# A nanobody on a mixed greasy and charged patch of a dehydratase

The target is a dehydratase from an Actinomycetota bacterium, and the binder is a nanobody. The site poses a mixed chemical problem. Greasy side chains line much of it, and these favor nonpolar partners that fit closely. Charged residues sit among them, and stretches of loop backbone offer hydrogen bonds that a binder has to satisfy. One small surface must therefore supply grease, charge and polar groups, each in the right place.

Structures and outcomes alike are computed; no effect described here has been tested at the bench.

Target sequence: MTLISYCDLHVGLELPAQEFVFTRVDLIKYAGASGDFNVIHWNERVATEVGLPSVIAHGMLTMGTVIRVVTDWLGDPGKITSYSARFTRPIPVPDSDEGATIKVTAKITELLENNQAVISILAIHNDVTVLAKTVVTVTLAS

Starting binder sequence: DVQLQESGGGLVQAGGSLRLSCAASGSIDSYAVKGWWRQAPGKEREFVARILDMELEYLADSVKGRFTISIDSAENTLALQMNRLKPEDTAVYYCFAIGTHMYWGQGTQVTVSS

In silico complex, binder last:
């Protein structure tokens, strides 16, 4: 059981790193659940014809996955008060069992009034940053 | 079911500039990929440029550094700024948008004279 207290935080504190994997079937499941059937997420011919390296992961799937580095640390996702990100690179998902691996790290960058902390998330695929300005604000107990 | 209409083509001397515009009947922001293709007489259709998720630009090597792609969400238009034009850029330019389906415009002629 991990209890996160505001008083125990400092700027530069690193959250436990995580890795996540996307496979082609994961994208199909997400398309069904979300209703996002854009052809770039399932049709390789179309994706490559418009300059993508292959079928790519949904941006919203990526955001919803990456945030787990924070929510697993918090134990309560309801403590998140804001979450923003910008996509800097598409995440190609190969037609393979290995899929695409996203390495995610996070650290505290600011401590604010009212027991709030700002967390910066770094997401890397094949040594390339795929999310920029990925910032999460949380409210913690004392 | 978006309808796309290109404009801004024409005749220009080599070294000149043109700006193509693509007007959309529905919100162009709702299509994750928007871009431009071109087709010269007797040649296969060629990819020119696209934007993914409003921010991620990709341009073909043949036009990189000379062409710029942009979106004006307020005007609901996609633009292609073409600078330092060469005779090799002569083609019909097509706007496209991709969602659950692919949508294409009718094309606009660009002719670059030497």
């Amino acid at each position: 059981m991990t209890l996160i207290s505001y008083c125990d935080l400092h700027v530069g504190l690193e959250l436990p790193a995580q890795e996540f994997v996307f496979t082609r079937v994961d994208l199909i499941k997400y398309a069904g659940a979300s209703g996002d059937f854009n052809v770039i997420h399932w049709n390789e011919r179309v994706a490559t014809e418009v300059g993508l390296p292959s079928v790519i992961a949904h941006g919203m799937l990526t955001m919803g996955t990456v945030i787990r580095v924070v929510t697993d640390w918090l134990g309560d996702p309801g403590k998140i008060t804001s979450y923003s990100a910008r996509f800097t690179r598409p995440i190609p998902v190969p037609d393979s069992d290995e899929g695409a691996t996203i390495k995610v790290t996070a650290k505290i960058t600011e401590l604010l009034e009212n027991n709030q902390a700002v967390i910066s998330i770094l997401a890397i695929h094949n040594d390339v940053t795929v999310l920029a300005k990925t910032v999460v604000t949380v409210t913690l107990a004392s | 079911d978006v309808q796309l209409q290109e404009s801004g083509g024409g005749l220009v001397q080599a070294g000149g500039s043109l700006r193509l515009s693509c007007a959309a009947s529905g919100s162009i922001d709702s299509y994750a990929v928007k871009g431009w293709w071109r087709q010269a007489p007797g040649k296969e259709r060629e990819f020119v440029a696209r934007i993914l998720d409003m921010e991620l630009e990709y341009l073909a090597d043949s036009v990189k550094g000379r062409f710029t792609i942009s979106i004006d969400s307020a005007e609901n238009t996609l633009a292609l700024q073409m600078n330092r034009l060469k005779p090799e850029d002569t083609a019909v330019y097509y706007c496209f948008a991709i969602g659950t389906h692919m949508y294409w415009g009718q094309g606009t002629q660009v002719t670059v004279s030497s």

Numbering runs sequentially along each chain, so it does not follow an antibody scheme.

In the starting model, binder CDR3 lies along target Phe37 to Ile40 and reaches Val46 and Val50. Binder Ile98 and Gly99 make backbone hydrogen bonds there, to Asn38 and Val39. Binder CDR2 covers the other side: Arg50 hydrogen-bonds to the backbone of target Val50 and Gly51, Leu52 sits against Ile56 and Pro90, Glu55 pairs with Arg86, and Leu56 covers Phe87 to Arg89. CDR1 adds Val33, against target Ile40 and Val50.

## CDR2 and the tip of CDR3

Design 1 carries p.Arg50Gln + p.Leu56Gly + p.Thr100Tyr. This variant is predicted to lose a great deal of affinity, and the starting binder stays the running best. Arg50 held the target's Val50–Gly51 backbone, Leu56 covered Phe87, Thr88 and Arg89, and Thr100 only grazed Phe37 to Val39. The model finds no dependable placement for the new side chains. Glycine has no side chain with which to replace leucine's nonpolar cover, which may contribute, but the three effects cannot be separated.

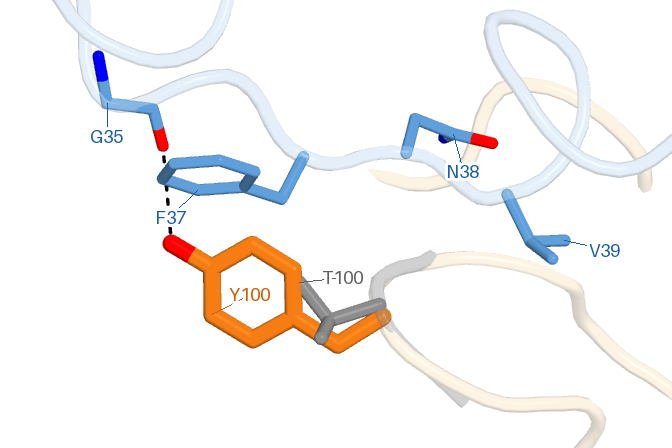
Close-up of p.Thr100Tyr near target Gly35, Phe37, Asn38 and Val39, with the old side chain gray, the new one orange and the target blue. Throughout, dashed lines are the polar contacts of just the one model drawn; the text goes by what most predictions agree on, which may be fewer bonds.

Design 2 carries p.Arg50Glu + p.Phe96Tyr + p.Gly99Ala. Compared with the running best, it is predicted to produce far looser binding, and it is dropped. Arg50 again loses its backbone hydrogen bonds, Phe96 its packing on target Val50, and Gly99 its backbone pairing with Val39, because no trustworthy complex emerges. Glutamate reverses the charge at position 50, a plausible but unisolated cause.

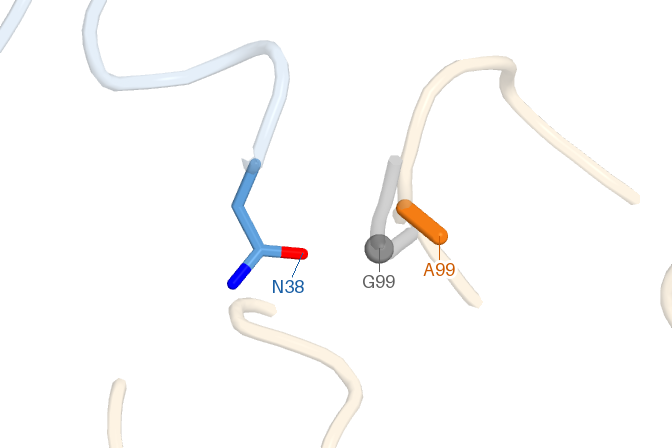
Close-up of p.Gly99Ala beside target Asn38.

Design 3 carries p.Ile98Phe + p.Gly99Trp. The variant, modelled in complex with the target, is seemingly a much weaker binder, so the running best stands. Ile98 had nestled against target Ile40, Val46 and Val50 while its backbone bonded to Asn38; Gly99 paired with Val39. Neither arrangement can be placed reliably now. Two bulky aromatic rings side by side may simply be too large for this stretch.

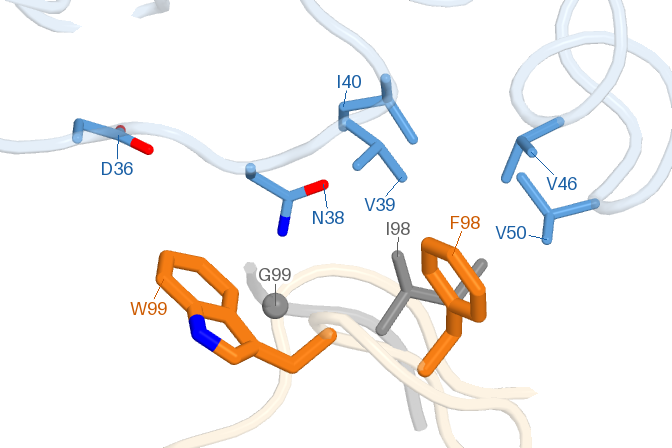
Close-up of p.Ile98Phe and p.Gly99Trp with target Asp36, Asn38, Val39, Ile40, Val46 and Val50.

## The CDR3 tip at positions 99 and 100

Design 4 carries p.Gly99Asp alone. The substitution is predicted to render the binder more potent at binding the target, and Asp99 is carried forward. The backbone pairing with target Val39 is unchanged. Elsewhere, binder Phe47 now also rests on target Gly51, while Arg50 gives up its hydrogen bond to the Val50 backbone. With one contact gained and one lost, the contacts do not clearly explain the improvement.

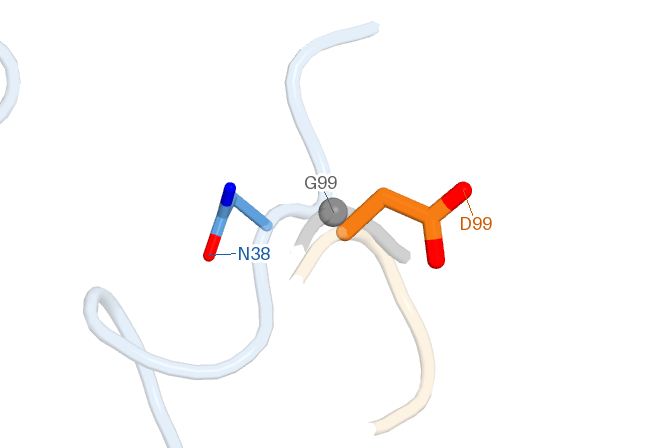
Close-up of p.Gly99Asp beside target Asn38.

Design 5 carries p.Asp99Phe + p.Thr100Leu. Its computed affinity trails that of the running best by a plain margin, and Asp99 and Thr100 are kept. Phe99 preserves the backbone pairing with target Val39, and Leu100 still touches Phe37. Arg50 even regains its bond to the Val50 backbone, and Ile98 reaches Val46, though Phe47 leaves Gly51. The contact changes do not account for the loss; both substitutions swap a polar side chain for a greasy one, which may matter.

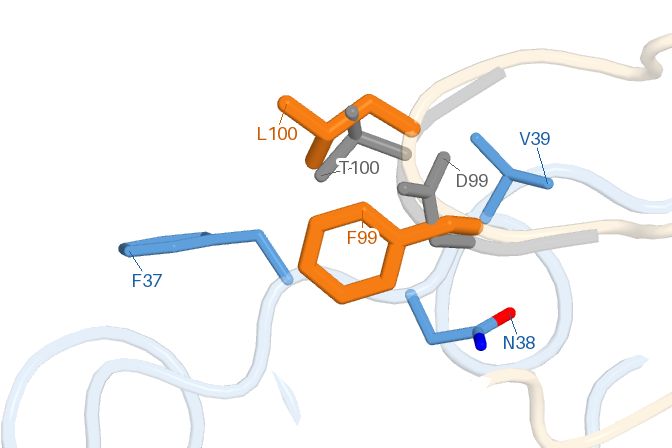
Close-up of p.Asp99Phe and p.Thr100Leu with target Phe37, Asn38 and Val39.

## The charged side of CDR2

Design 6 carries p.Arg50Lys + p.Glu55Lys + p.Thr100Tyr. Our model suggests that this combination severely hinders recognition of the target, and it is not kept. Lys50 still touches target Gly51, but Lys55 has no lasting partner where Glu55 had paired with Arg86. The binder also shifts to a different pose, in which Tyr100 leaves Phe37 for His58, Gly59, Phe87, Arg89 and Pro90 and hydrogen-bonds to the backbone of Arg89 and Val130. A likely factor is that lysine at position 55 offers Arg86 a like charge, although the new pose blurs any single cause.

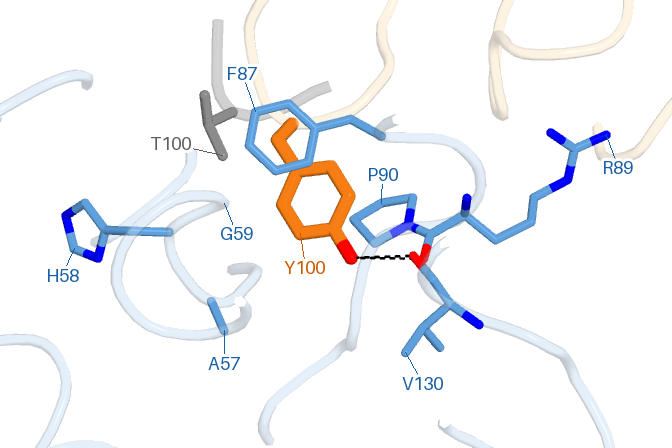
Close-up of p.Thr100Tyr, with the old binder laid onto the new pose, near target Ala57, His58, Gly59, Phe87, Arg89, Pro90 and Val130.

Design 7 carries p.Leu52Pro + p.Ile98Ser. The pair is predicted to render the binder far less potent at binding the target, and the running best is unchanged. Leu52 had covered target Ile56 and Pro90; Ile98 had covered Val39, Ile40 and Val50. Neither replacement settles into a believable position. Serine is small and polar, a poor substitute for isoleucine among greasy neighbors, but proline's share of the loss is unknown.

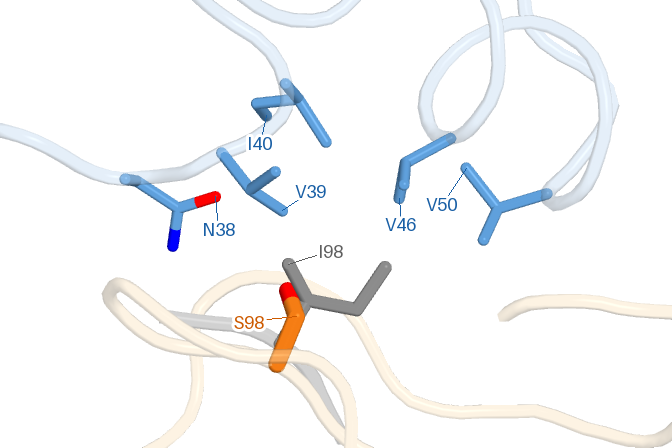
Close-up of p.Ile98Ser with target Asn38, Val39, Ile40, Val46 and Val50.

Design 8 carries p.Arg50Trp + p.Tyr58Asn. This variant is predicted to lose affinity heavily, so Arg50 and Tyr58 remain. Arg50 sat loosely near target Val50, Gly51, Leu52 and Pro90, and Tyr58 lay on Gly51. The prediction no longer fixes either residue against the target. Asparagine lacks the aromatic ring that covered Gly51, and tryptophan lacks arginine's charge; either change could contribute.

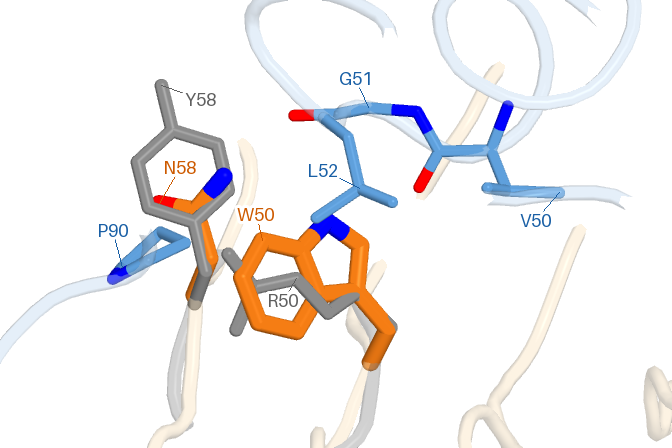
Close-up of p.Arg50Trp and p.Tyr58Asn with target Val50, Gly51, Leu52 and Pro90.

Design 9 carries p.Ile28Val + p.Leu56Met. Compared with the running best, it is predicted to produce equivalent binding, and it is not adopted. Residue 28, in CDR1, has no steady contact with the target before or after. Met56 covers the same target residues as Leu56: Phe87, Thr88 and Arg89. Methionine and leucine are both nonpolar and similar in size, which fits the lack of change.

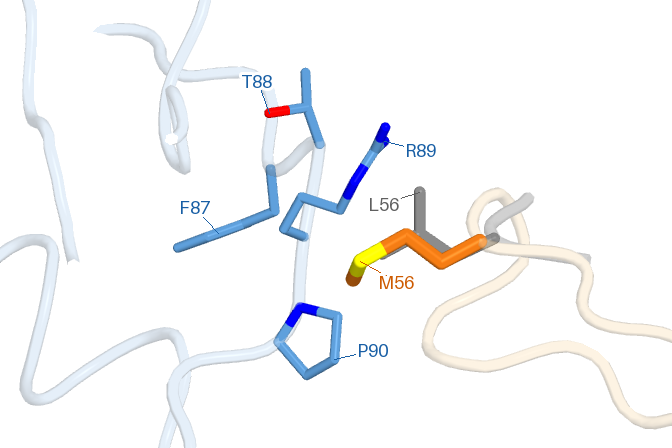
Close-up of p.Leu56Met with target Phe87, Thr88, Arg89 and Pro90.

## The greasy center around target Val50

Design 10 carries p.Val33Ala + p.Phe96Tyr. The variant, modelled in complex with the target, is seemingly a far weaker binder, and both original residues stay. Val33 had filled space against target Ile40 and Val50, and Phe96 had also lain on Val50. The computed complex is now too uncertain to show what replaces them. Alanine offers less nonpolar surface and tyrosine adds a polar hydroxyl, so either could weaken this greasy center.

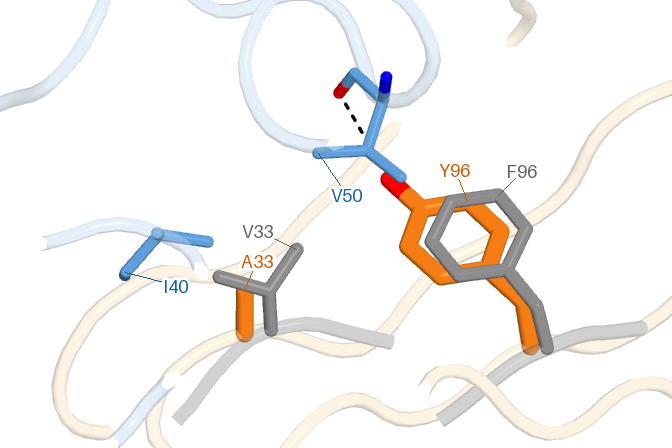
Close-up of p.Val33Ala and p.Phe96Tyr with target Ile40 and Val50.

Design 11 carries p.Arg50Lys + p.Ile98Leu. Its predicted affinity trails that of the running best by a wide margin, and it is set aside. Lys50 does hydrogen-bond to the backbone of target Val50 and Gly51. Leu98 touches Val39, Val46 and Val50 but loses Ile40 and the backbone bond to Asn38. Ala32 moves onto Asn38 and Ile40, while Phe47 leaves Val50 and Gly51, and Tyr58 leaves Gly51. The change in side-chain shape at 98 may disturb the packing around it, though Lys50 could share the blame.

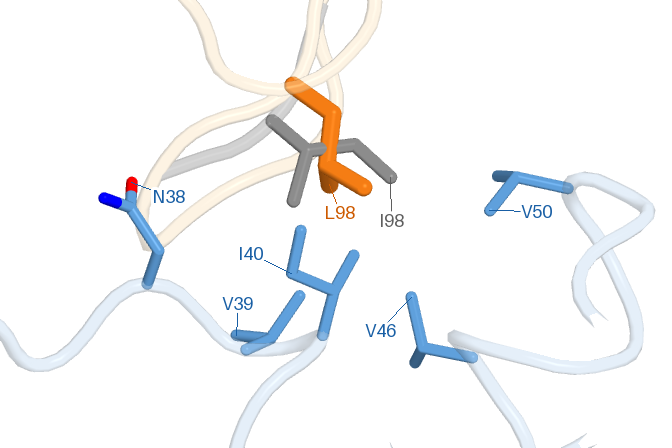
Close-up of p.Ile98Leu with target Asn38, Val39, Ile40, Val46 and Val50.

## CDR1 and CDR2 positions away from the target

Design 12 carries p.Lys34Met + p.Glu57Thr. Our model suggests that the pair enhances recognition of the target, and both residues are carried forward. Neither position, in CDR1 or CDR2, has a steady target contact before or after. The one listed change is a loss, the backbone hydrogen bond from Ile98 to target Asn38. The contacts therefore do not explain the gain, and it cannot be assigned to either substitution.

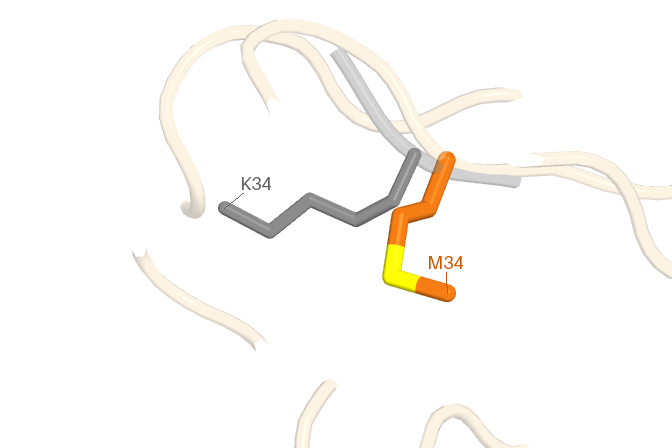
Close-up of p.Lys34Met, with no target residue close enough to be drawn.

## CDR1 and CDR3 against the target helix

Design 13 carries p.Ala32Ser + p.Ile98Val + p.Met102Leu. The trio is predicted to render the binder more potent at binding the target, and all three residues join the running best. Ala32 only brushed target Asn38 and Ile40; Ser32 hydrogen-bonds to Asn38. Val98 keeps the packing on Val50. Leu102 extends Met102's contact with Val46 to Glu49 and Val50. The new polar contact and the wider nonpolar one may both help, but their shares are not separated.

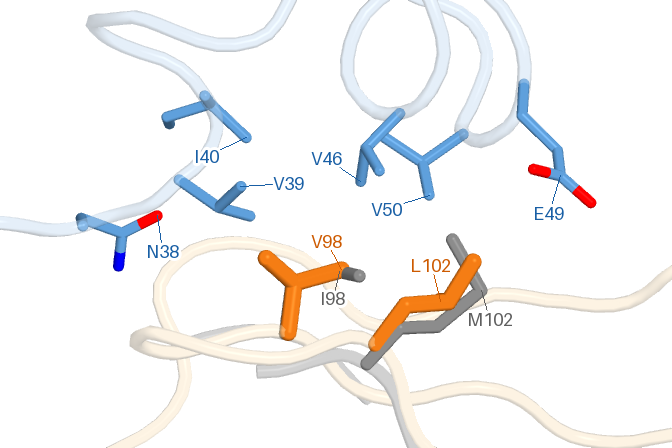
Close-up of p.Ile98Val and p.Met102Leu with target Asn38, Val39, Ile40, Val46, Glu49 and Val50.

Design 14 carries p.Leu102Ile alone. This variant is predicted to keep its affinity, and Leu102 is retained. Ile102 still covers target Val46 and Val50 but no longer touches Glu49. Leucine and isoleucine are equally nonpolar and equal in size, so the main greasy contact probably survives the exchange.

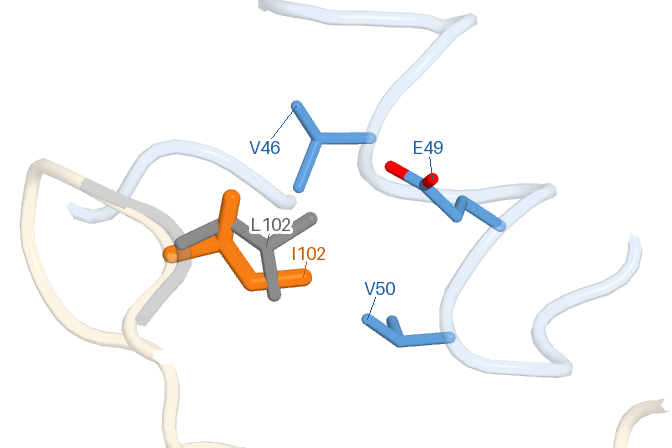
Close-up of p.Leu102Ile with target Val46, Glu49 and Val50.

Design 15 carries p.Arg50Ala + p.Asp99Glu + p.Leu102Asp. Compared with the running best, it is predicted to produce much looser binding, and none of it is kept. Ala50 loses the hydrogen bond to the Gly51 backbone and merely grazes target Val50. Glu99 keeps the backbone pairing with Val39. Asp102 retains Val46 but brings a negative charge close to Glu49, and Leu52 leaves Pro90. Repulsion between like charges is a reasonable suspect, alongside the lost arginine.

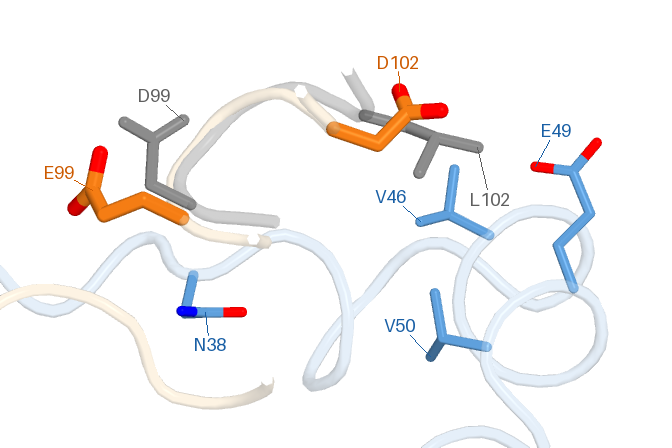
Close-up of p.Asp99Glu and p.Leu102Asp with target Asn38, Val46, Glu49 and Val50.

Design 16 carries p.Phe96Trp alone. The variant, modelled in complex with the target, is seemingly a weaker binder, by a plain margin, and Phe96 stays. Trp96 still lies on target Val50. Around it, however, Val33 loses Val50, and Arg50 loses both its packing on Gly51 and its bond to that residue's backbone. Tryptophan's greater bulk may push these neighbors out of place.

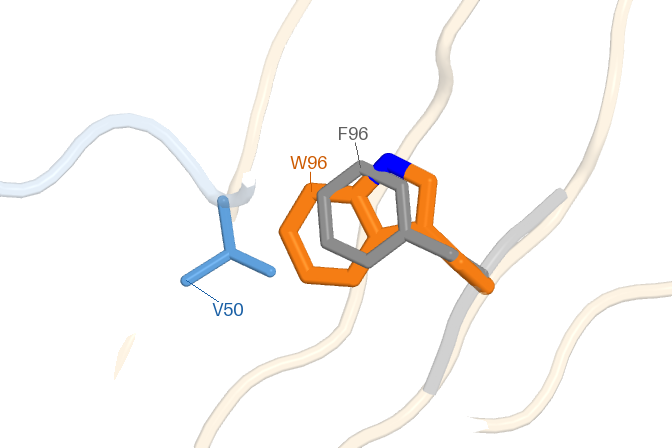
Close-up of p.Phe96Trp beside target Val50.

## The best binder and what this target wants

The best design overall is the one reached at design 13. It carries p.Ala32Ser + p.Lys34Met + p.Glu57Thr + p.Ile98Val + p.Gly99Asp + p.Met102Leu, and it is predicted to bind far more strongly than the starting nanobody.

Best binder sequence: DVQLQESGGGLVQAGGSLRLSCAASGSIDSYSVMGWWRQAPGKEREFVARILDMELTYLADSVKGRFTISIDSAENTLALQMNRLKPEDTAVYYCFAVDTHLYWGQGTQVTVSS

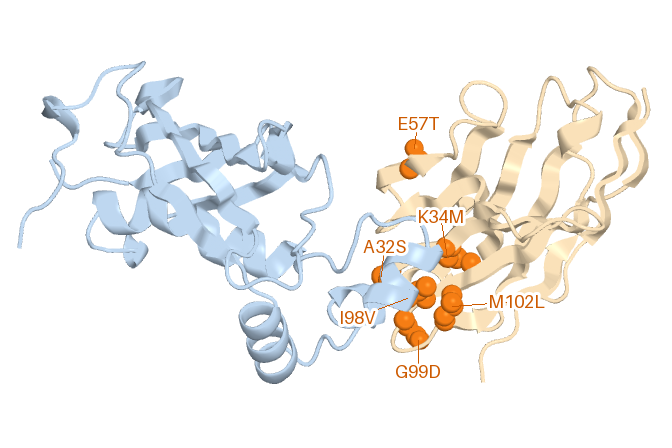
The whole complex of the best design, with the target pale blue, the binder pale orange and the side chains that differ from the start shown as orange spheres.

The predictions favor a nonpolar core facing target Val46 and Val50. Phe96 is the best residue tried at its position: tryptophan alone is worse, and tyrosine appears only in failed combinations. At 102, leucine and isoleucine score alike, while aspartate near target Glu49 looks unwise. At 98, valine and isoleucine sit in the successful designs; phenylalanine, leucine and serine appear only in poor ones, always with other changes. Val33 and Leu52 also look worth keeping, though each was tested only in company.

Around that core, charge and polarity need to match. Arg50 is favored for reaching the loop backbone at target Gly51, since every design replacing it fares far worse, though never on its own. Glu55 suits target Arg86, and lysine there is best avoided. In the best model, framework Arg45 likewise pairs with target Glu49. Ser32 offers a hydrogen bond to target Asn38, and Asp99 is the one gain credited to a single substitution, though its cause stays unclear. Position 56 accepts leucine or methionine against target Phe87 to Arg89; glycine there is doubtful.

Finally, Met34 and Thr57 are favored as a pair without touching the target, so contacts alone do not capture everything the predictions reward.